# Fitting a minibinder to a bacterial peroxiredoxin

We begin with an 84-residue minibinder that rests its second and third helices against our target, a bacterial thioredoxin-dependent peroxiredoxin.

Target sequence: MSELQDFQKLVISNAAHVKGLSVGDKAPDFSLPNAVGKNVSLTEMLKSGIVIIKFYRGEWCPICNLDLREVQKNLAEIKSYGASFLAISPQSPDNALTAKEKNSLDYEVLSDADQKVIKAYKLQFDPGDDYHGRRDLTLLNGDGSKTLPVPATFIINTDQTIEAAHVEANYTERMGVAEILGALKVLTEQA

Starting binder: QKEVIKKFKKLKKNFNQFKEQNPNSKRVKRLSQYFEDFEEYFEELLEKLKKGKSSGLKEFLQELLENFEELFERAEEKEKKEQQ

Backbone model:
Amino acid sequence: MSELQDFQKLVISNAAHVKGLSVGDKAPDFSLPNAVGKNVSLTEMLKSGIVIIKFYRGEWCPICNLDLREVQKNLAEIKSYGASFLAISPQSPDNALTAKEKNSLDYEVLSDADQKVIKAYKLQFDPGDDYHGRRDLTLLNGDGSKTLPVPATFIINTDQTIEAAHVEANYTERMGVAEILGALKVLTEQA
Amino acid sequence: QKEVIKKFKKLKKNFNQFKEQNPNSKRVKRLSQYFEDFEEYFEELLEKLKKGKSSGLKEFLQELLENFEELFERAEEKEKKEQQ
């Protein structure tokens, strides 16, 4: 088993108790800076339609970049359902700009540098001291903390109700775009 | 650099065999779409590595490859359990 696979097991083990918010919960509101430092409000965006939120670890995470790029490839179809997409990480707005530029992202990439929103969505965990030998989170996170979000996807209806939730301790597993589009189709057909 | 390319080619071969062995699996069909995006991104980064030095790009590629290998291994385990 490679050294990376050992770190993956440690991260997954330390994240295993994290459940996140559930379908039916009211999505916590937030106002977070985007890549240029302008605040973006969840409830303001909900006035225009369904909002999809994806929490990711940071632009330093290779699999996270793949996931962000996959969403971008399908952004036009997501928008065709009247939906908006937000990506949230514990990194600074400068790091969000890096993620947005290197992946050519047209959706908002937000910074939850103090991790208050990550906590409100019940996603925060400590990956453990052995992890910090490979990744110094105090240098990567906007607040210098050693915690991360469990990657998660939430689909939030205009009444602020969580309609879909995918929270997975294995950070390589994600709610794929096909699943997102399927959920959007169901939600908009029932309305 | 050559080691990363060798591992990438081996992963492609193994994944194609897995796909052929499980033509009706929704899990494998979804993973196949994700694998296509992975291939495209990996090749894009590999071209950047070949054209010039990028600090940490080799390690980034290695981690990306290993992350996808883990995802693939978990999918294989899940398919095996469902067939038994």
């Amino acid at each position: 088993m490679s050294e990376l696979q050992d770190f993956q097991k440690l991260v997954i083990s330390n994240a295993a108790h994290v459940k996140g918010l559930s379908v039916g919960d009211k999505a916590p509101d937030f106002s977070l800076p985007n890549a240029v430092g302008k605040n973006v409000s969840l409830t303001e965006m909900l006035k225009s339609g369904i909002v999809i939120i994806k929490f990711y670890r940071g632009e330093w995470c290779p699999i996270c970049n793949l996931d962000l790029r996959e969403v971008q490839k399908n952004l036009a179809e997501i928008k065709s359902y009247g939906a908006s997409f937000l990506a949230i990480s514990p990194q600074s707005p400068d790091n969000a700009l890096t993620a947005k530029e290197k992946n050519s992202l047209d959706y908002e990439v937000l910074s939850d540098a103090d991790q208050k929103v990550i906590k409100a969505y019940k996603l925060q965990f400590d990956p453990g001291d052995d992890y910090h030998g490979r990744r110094d989170l105090t240098l990567l996170n906007g607040d210098g903390s050693k915690t991360l979000p469990v990657p998660a996807t939430f689909i939030i209806n205009t009444d602020q109700t969580i309609e879909a939730a995918h929270v997975e301790a294995n950070y390589t597993e994600r709610m794929g775009v096909a699943e997102i589009l399927g959920a959007l189709k169901v939600l908009t057909e029932q309305a | 650099q050559k080691e990363v390319i060798k591992k990438f080619k081996k992963l492609k071969k193994n994944f194609n065999q897995f796909k052929e062995q499980n033509p009706n699996s929704k899990r494998v069909k979804r993973l196949s779409q994700y694998f296509e995006d992975f291939e495209e991104y990996f090749e894009e980064l590999l071209e950047k590595l070949k054209k010039g030095k990028s600090s940490g790009l080799k390690e980034f590629l290695q981690e990306l490859l290993e992350n996808f290998e883990e995802l693939f291994e978990r999918a294989e385990e899940k398919e095996k359990k469902e067939q038994q």

Helix 2 lies along the target helix bearing L66, R69, E70 and K73. Helix 3 covers target P62 and I63 and reaches the loop holding T172 and E173. All structures here are computed, and every change in binding reflects how a structure prediction model scores the interface, with nothing measured. Each design is built from the running best and compared with it.

## R74N

We start on helix 3, where binder R74 forms a salt bridge with target E173. With asparagine there, the design is about level by the score, so we keep the original. N74 hydrogen-bonds to the same glutamate, suggesting that a neutral polar contact can serve as well as a charged one.

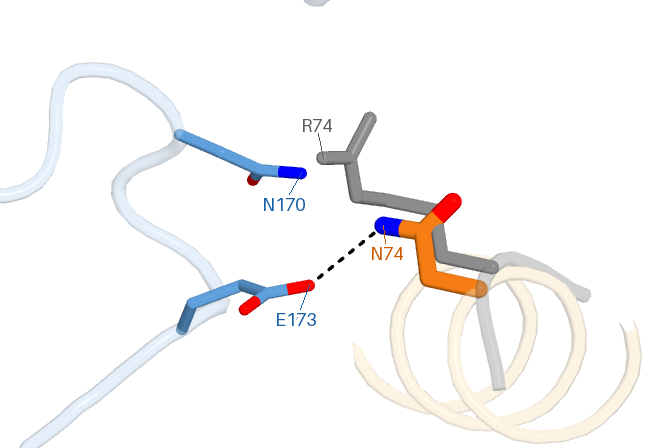
R74N beside target N170 and E173, with the old side chain gray, the new one orange and target residues blue. Dashes in these pictures mark polar contacts in a single prediction; the text goes by what most predictions agree on, which may be fewer bonds.

## E44R and F60L

Now take two substitutions together. Binder E44, on helix 2, pairs with target R69, while F60, on helix 3, rests against target P62 and N65. The result is a poorer predicted binder, and we set it aside. The model cannot place it reliably, so we have no new contacts to read. Arginine facing arginine may repel, and leucine may cover too little surface.

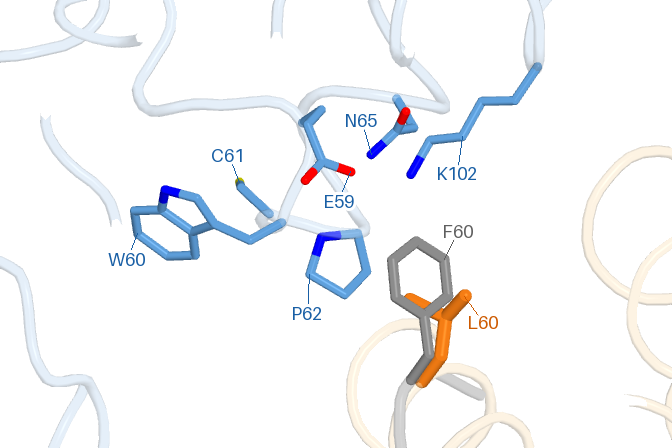
F60L near target W60, P62 and N65, with the variant overlaid on the earlier pose.

## E44R and F60W

Here the same charge reversal opposite target R69 comes with a larger ring against P62 and N65. This design is inferior by the score and is dropped. Its placement is also uncertain. The shared E44R is a natural suspect, but neither design separates it from the change at position 60.

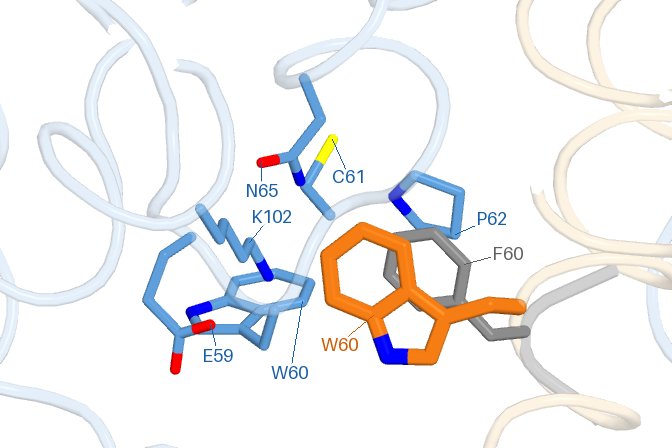
F60W near target W60, P62 and N65, with the variant superimposed on the earlier pose.

## D37V

On helix 2, binder D37 bridges to target K73 but also sits close to the negative charge of target E70. Valine is predicted to stabilize the complex greatly, and this becomes the running best. V37 nestles against target L66, R69 and E70, while binder R30 and F68 pick up contacts with target A178 and L66, respectively. Relieving repulsion and adding nonpolar contact probably outweigh the lost salt bridge.

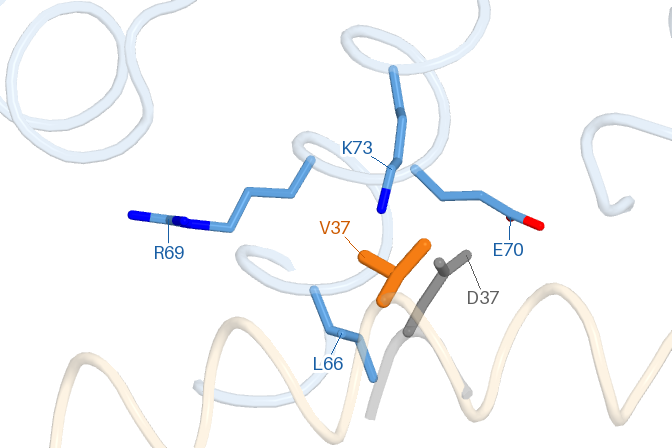
D37V among target L66, R69, E70 and K73.

## Y34K

About a turn away, binder Y34 lies across target L66, E70 and R174, hydrogen-bonding to that arginine. Lysine gives a poorer predicted binder, so tyrosine stays. K34 still touches L66 and gains a salt bridge with E70, but loses R174. A broad ring seems to suit this surface better than a flexible, charged chain.

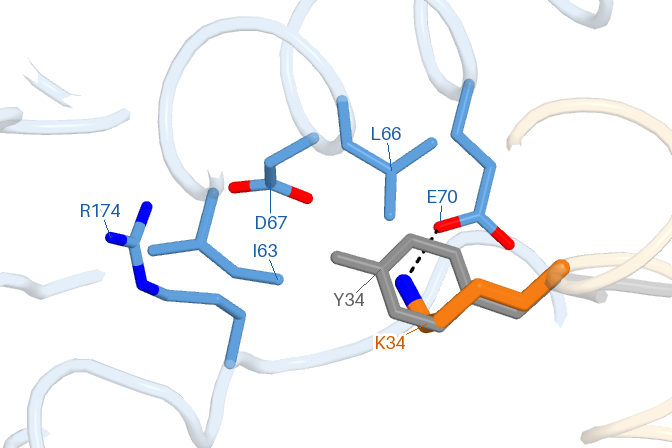
Y34K with target L66, D67, E70 and R174.

## V37H

Back at binder position 37, histidine replaces the valine that touches target L66, R69 and E70. The substitution is predicted to destabilize the complex, and we retain valine. H37 meets E70 and K73 but leaves L66 and R69. Taken with the aspartate, this suggests a preference for a compact, nonpolar side chain that reaches L66.

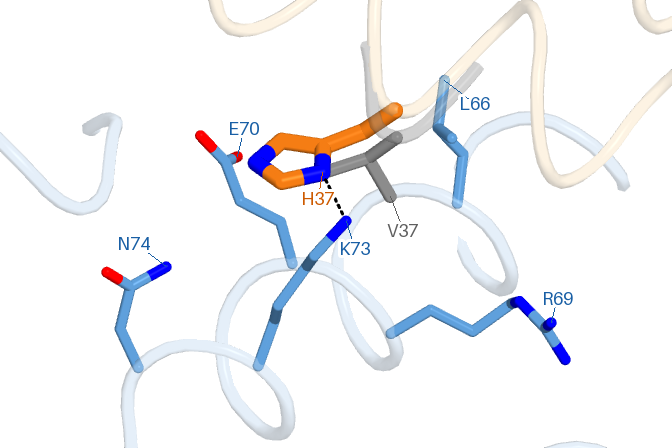
V37H beside target L66, R69, E70 and K73.

## Y41Q

Further along helix 2, binder Y41 covers target N65, L66 and R69. With glutamine, the design is inferior by the score and goes no further. The binder adopts a different pose, with Q41 touching target P62, I63 and Y171 and hydrogen-bonding to the I63 backbone. The ring may have helped hold the earlier arrangement.

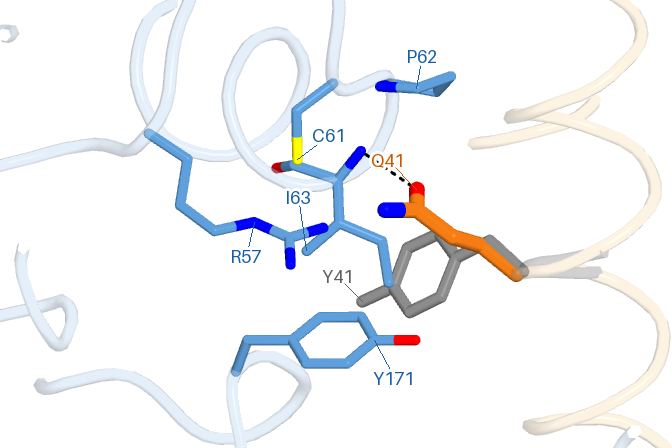
Y41Q near target P62, I63 and Y171, with the old binder overlaid on the new pose.

## Y41L

What about leucine in place of that same tyrosine, against target N65, L66 and R69? This is a much poorer predicted binder, and Y41 remains. L41 touches the same neighbors, yet contacts disappear elsewhere, including the salt bridge from binder R30 to target E179. Since neither glutamine nor leucine stands in for tyrosine, its broad aromatic shape probably matters.

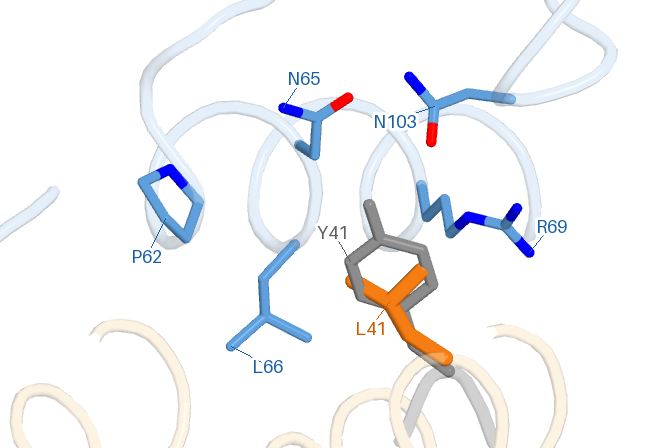
Y41L against target N65, L66 and R69.

## E63Q

On helix 3, binder E63 touches target L4 and P62 and pairs with target R135. Neutralizing it is predicted to destabilize the complex, so we keep the glutamate. Q63 holds on to P62, but loses L4 and offers R135 only a hydrogen bond. The two side chains have similar shapes, which points to the value of the charge.

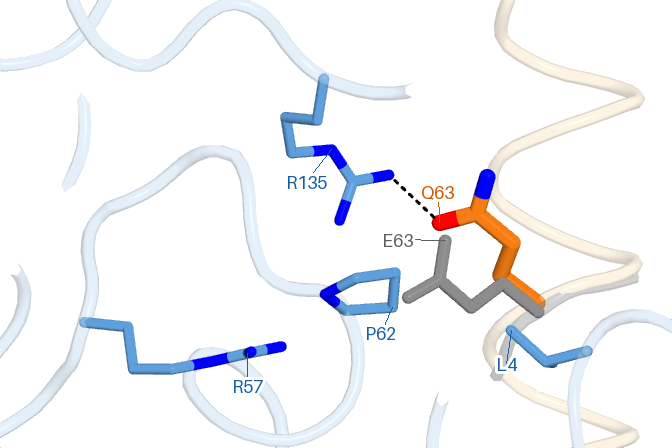
E63Q with target L4, P62 and R135.

## F60Y and R74H

These substitutions lie far apart on helix 3. In the running best, binder F60 touches target P62, and R74 bridges to target E173. The pair is superior by the score, and both carry forward.

Y60 keeps P62 and adds a hydrogen bond to target N65, while H74 settles against target T172. Binder Y34 and N67 also gain hydrogen bonds, to target D67 and Y171 respectively, although some nonpolar contacts are lost. The added hydrogen bonds could explain the gain, but we cannot credit either substitution alone.

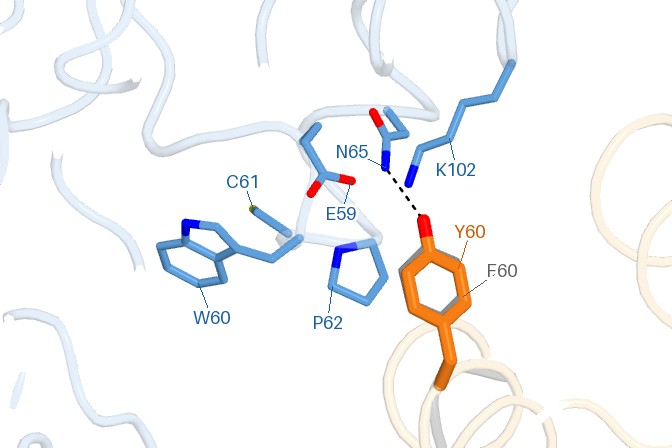
F60Y beside target W60, P62 and N65.

## L71I

Binder L71, on helix 3, leans on target Y171 and T172. Isoleucine makes a better predicted binder, giving us a new running best. It touches the same residues, so the contacts do not explain the improvement. Branching closer to the backbone may simply fit this loop more snugly.

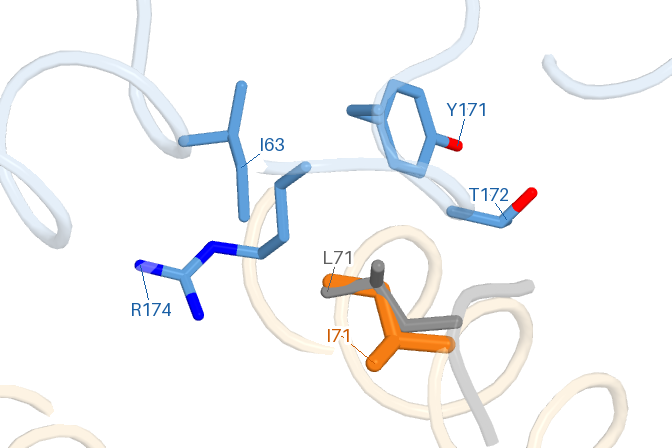
L71I next to target I63, Y171 and T172.

## Y34F and E70I

Binder Y34 now spans target L66, E70 and R174, with hydrogen bonds to D67 and R174. The binder's own E70, on helix 3, touches target Y171 and T172 and hydrogen-bonds to Y171. Replacing both leaves the score essentially unchanged, and neither substitution is kept.

The hydrogen bonds disappear, but F34 adds contact with target I63, and I70 meets target L4, Q5 and Y171. Nonpolar contact may be compensating for polar contact, or the substitutions may offset each other.

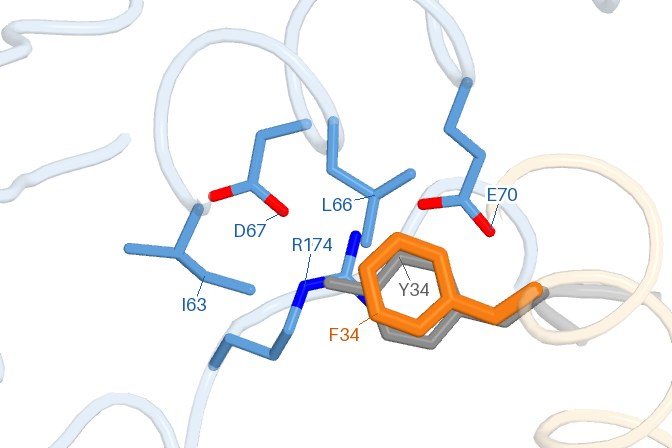
Y34F among target I63, L66, D67, E70 and R174.

## F38W

Binder F38, on helix 2, touches target L66. Enlarging it to tryptophan is predicted to destabilize the complex severely, so we discard the design. W38 still reaches L66, but binder Y41 loses its contact with that leucine, and binder E70 no longer rests against target Y171. The extra bulk may disturb how the helices sit.

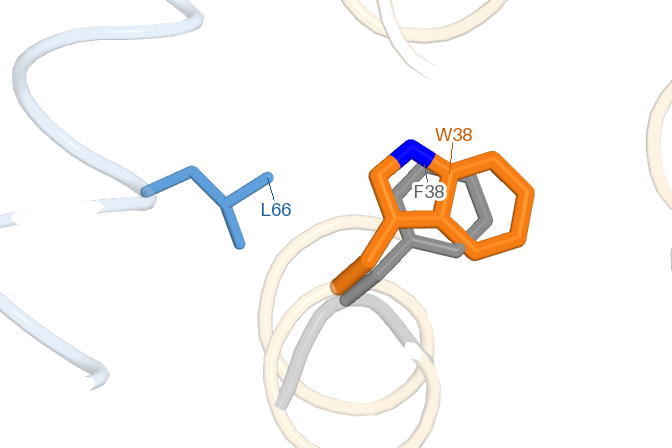
W38 in place of F38, opposite target L66.

## F38L

Leucine puts a smaller side chain at that same contact with target L66. The design is inferior by the score, and phenylalanine stays. L38 keeps L66 and binder I71 gains target I63, but binder E70 again stops resting against target Y171. With both larger and smaller replacements faring worse, phenylalanine appears well sized for this space.

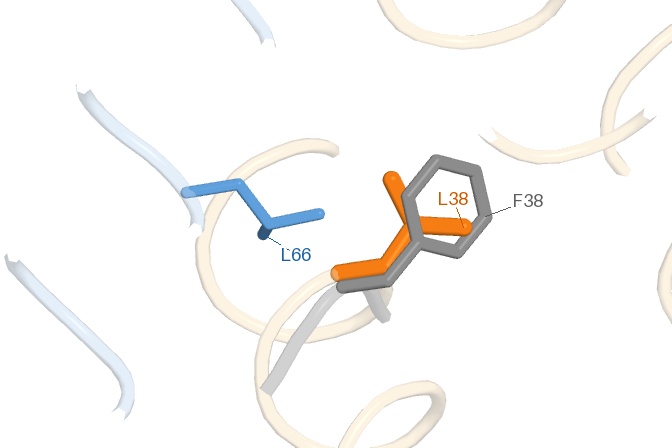
F38L beside target L66.

## N67Q

Binder N67, on helix 3, touches target I63 and Y171 and hydrogen-bonds to Y171. Glutamine gives a comparable predicted binder, so the running best stands. Q67 keeps both neighbors but directs its hydrogen bond to the I63 backbone, apparently an even exchange.

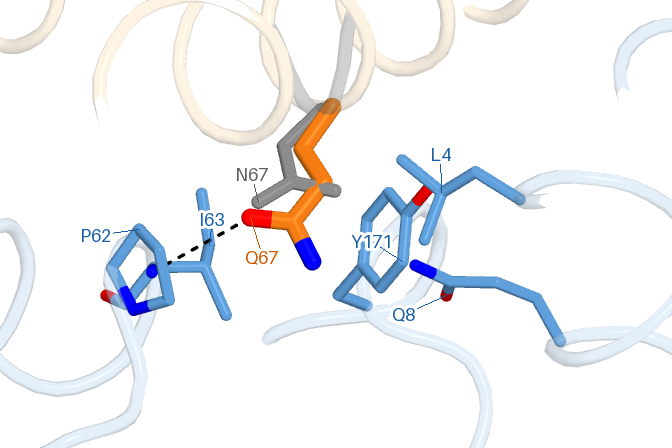
N67Q near target P62, I63 and Y171.

## What this target wants

The best design overall carries D37V, F60Y, L71I and R74H. It is a far better predicted binder than the start, and the model places it with confidence.

Final binder: QKEVIKKFKKLKKNFNQFKEQNPNSKRVKRLSQYFEVFEEYFEELLEKLKKGKSSGLKEYLQELLENFEEIFEHAEEKEKKEQQ

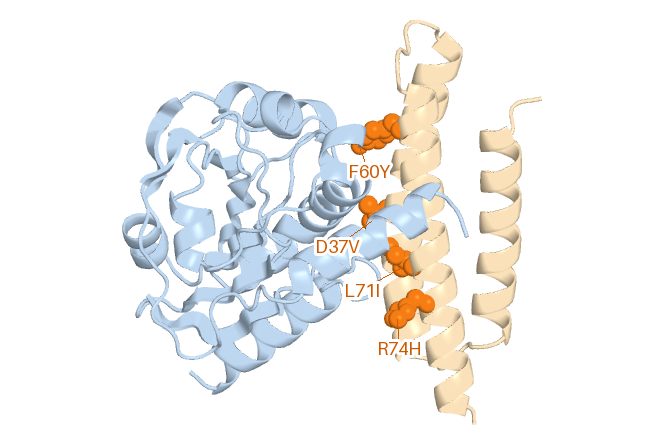
The final complex, with the target pale blue, the binder pale orange and the side chains changed from the start as orange spheres.

The predictions favor covering target L66 with a closely fitted group from helix 2: compact, nonpolar valine at binder position 37, phenylalanine at 38, tyrosine at 41 and an aromatic ring at 34. On helix 3, they favor isoleucine at 71 against target Y171 and T172, and the combination of tyrosine at 60 with histidine at 74. Position 67 accepts either amide side chain.

Around these contacts, the predictions favor a negative charge at binder position 63 for target R135. Keeping E44 opposite target R69 also looks prudent, though it was never changed alone. They argue against aspartate or histidine at 37, lysine at 34, leucine or tryptophan at 38, and glutamine or leucine at 41. Near target L66, a side chain that fits appears to be worth more than an extra salt bridge.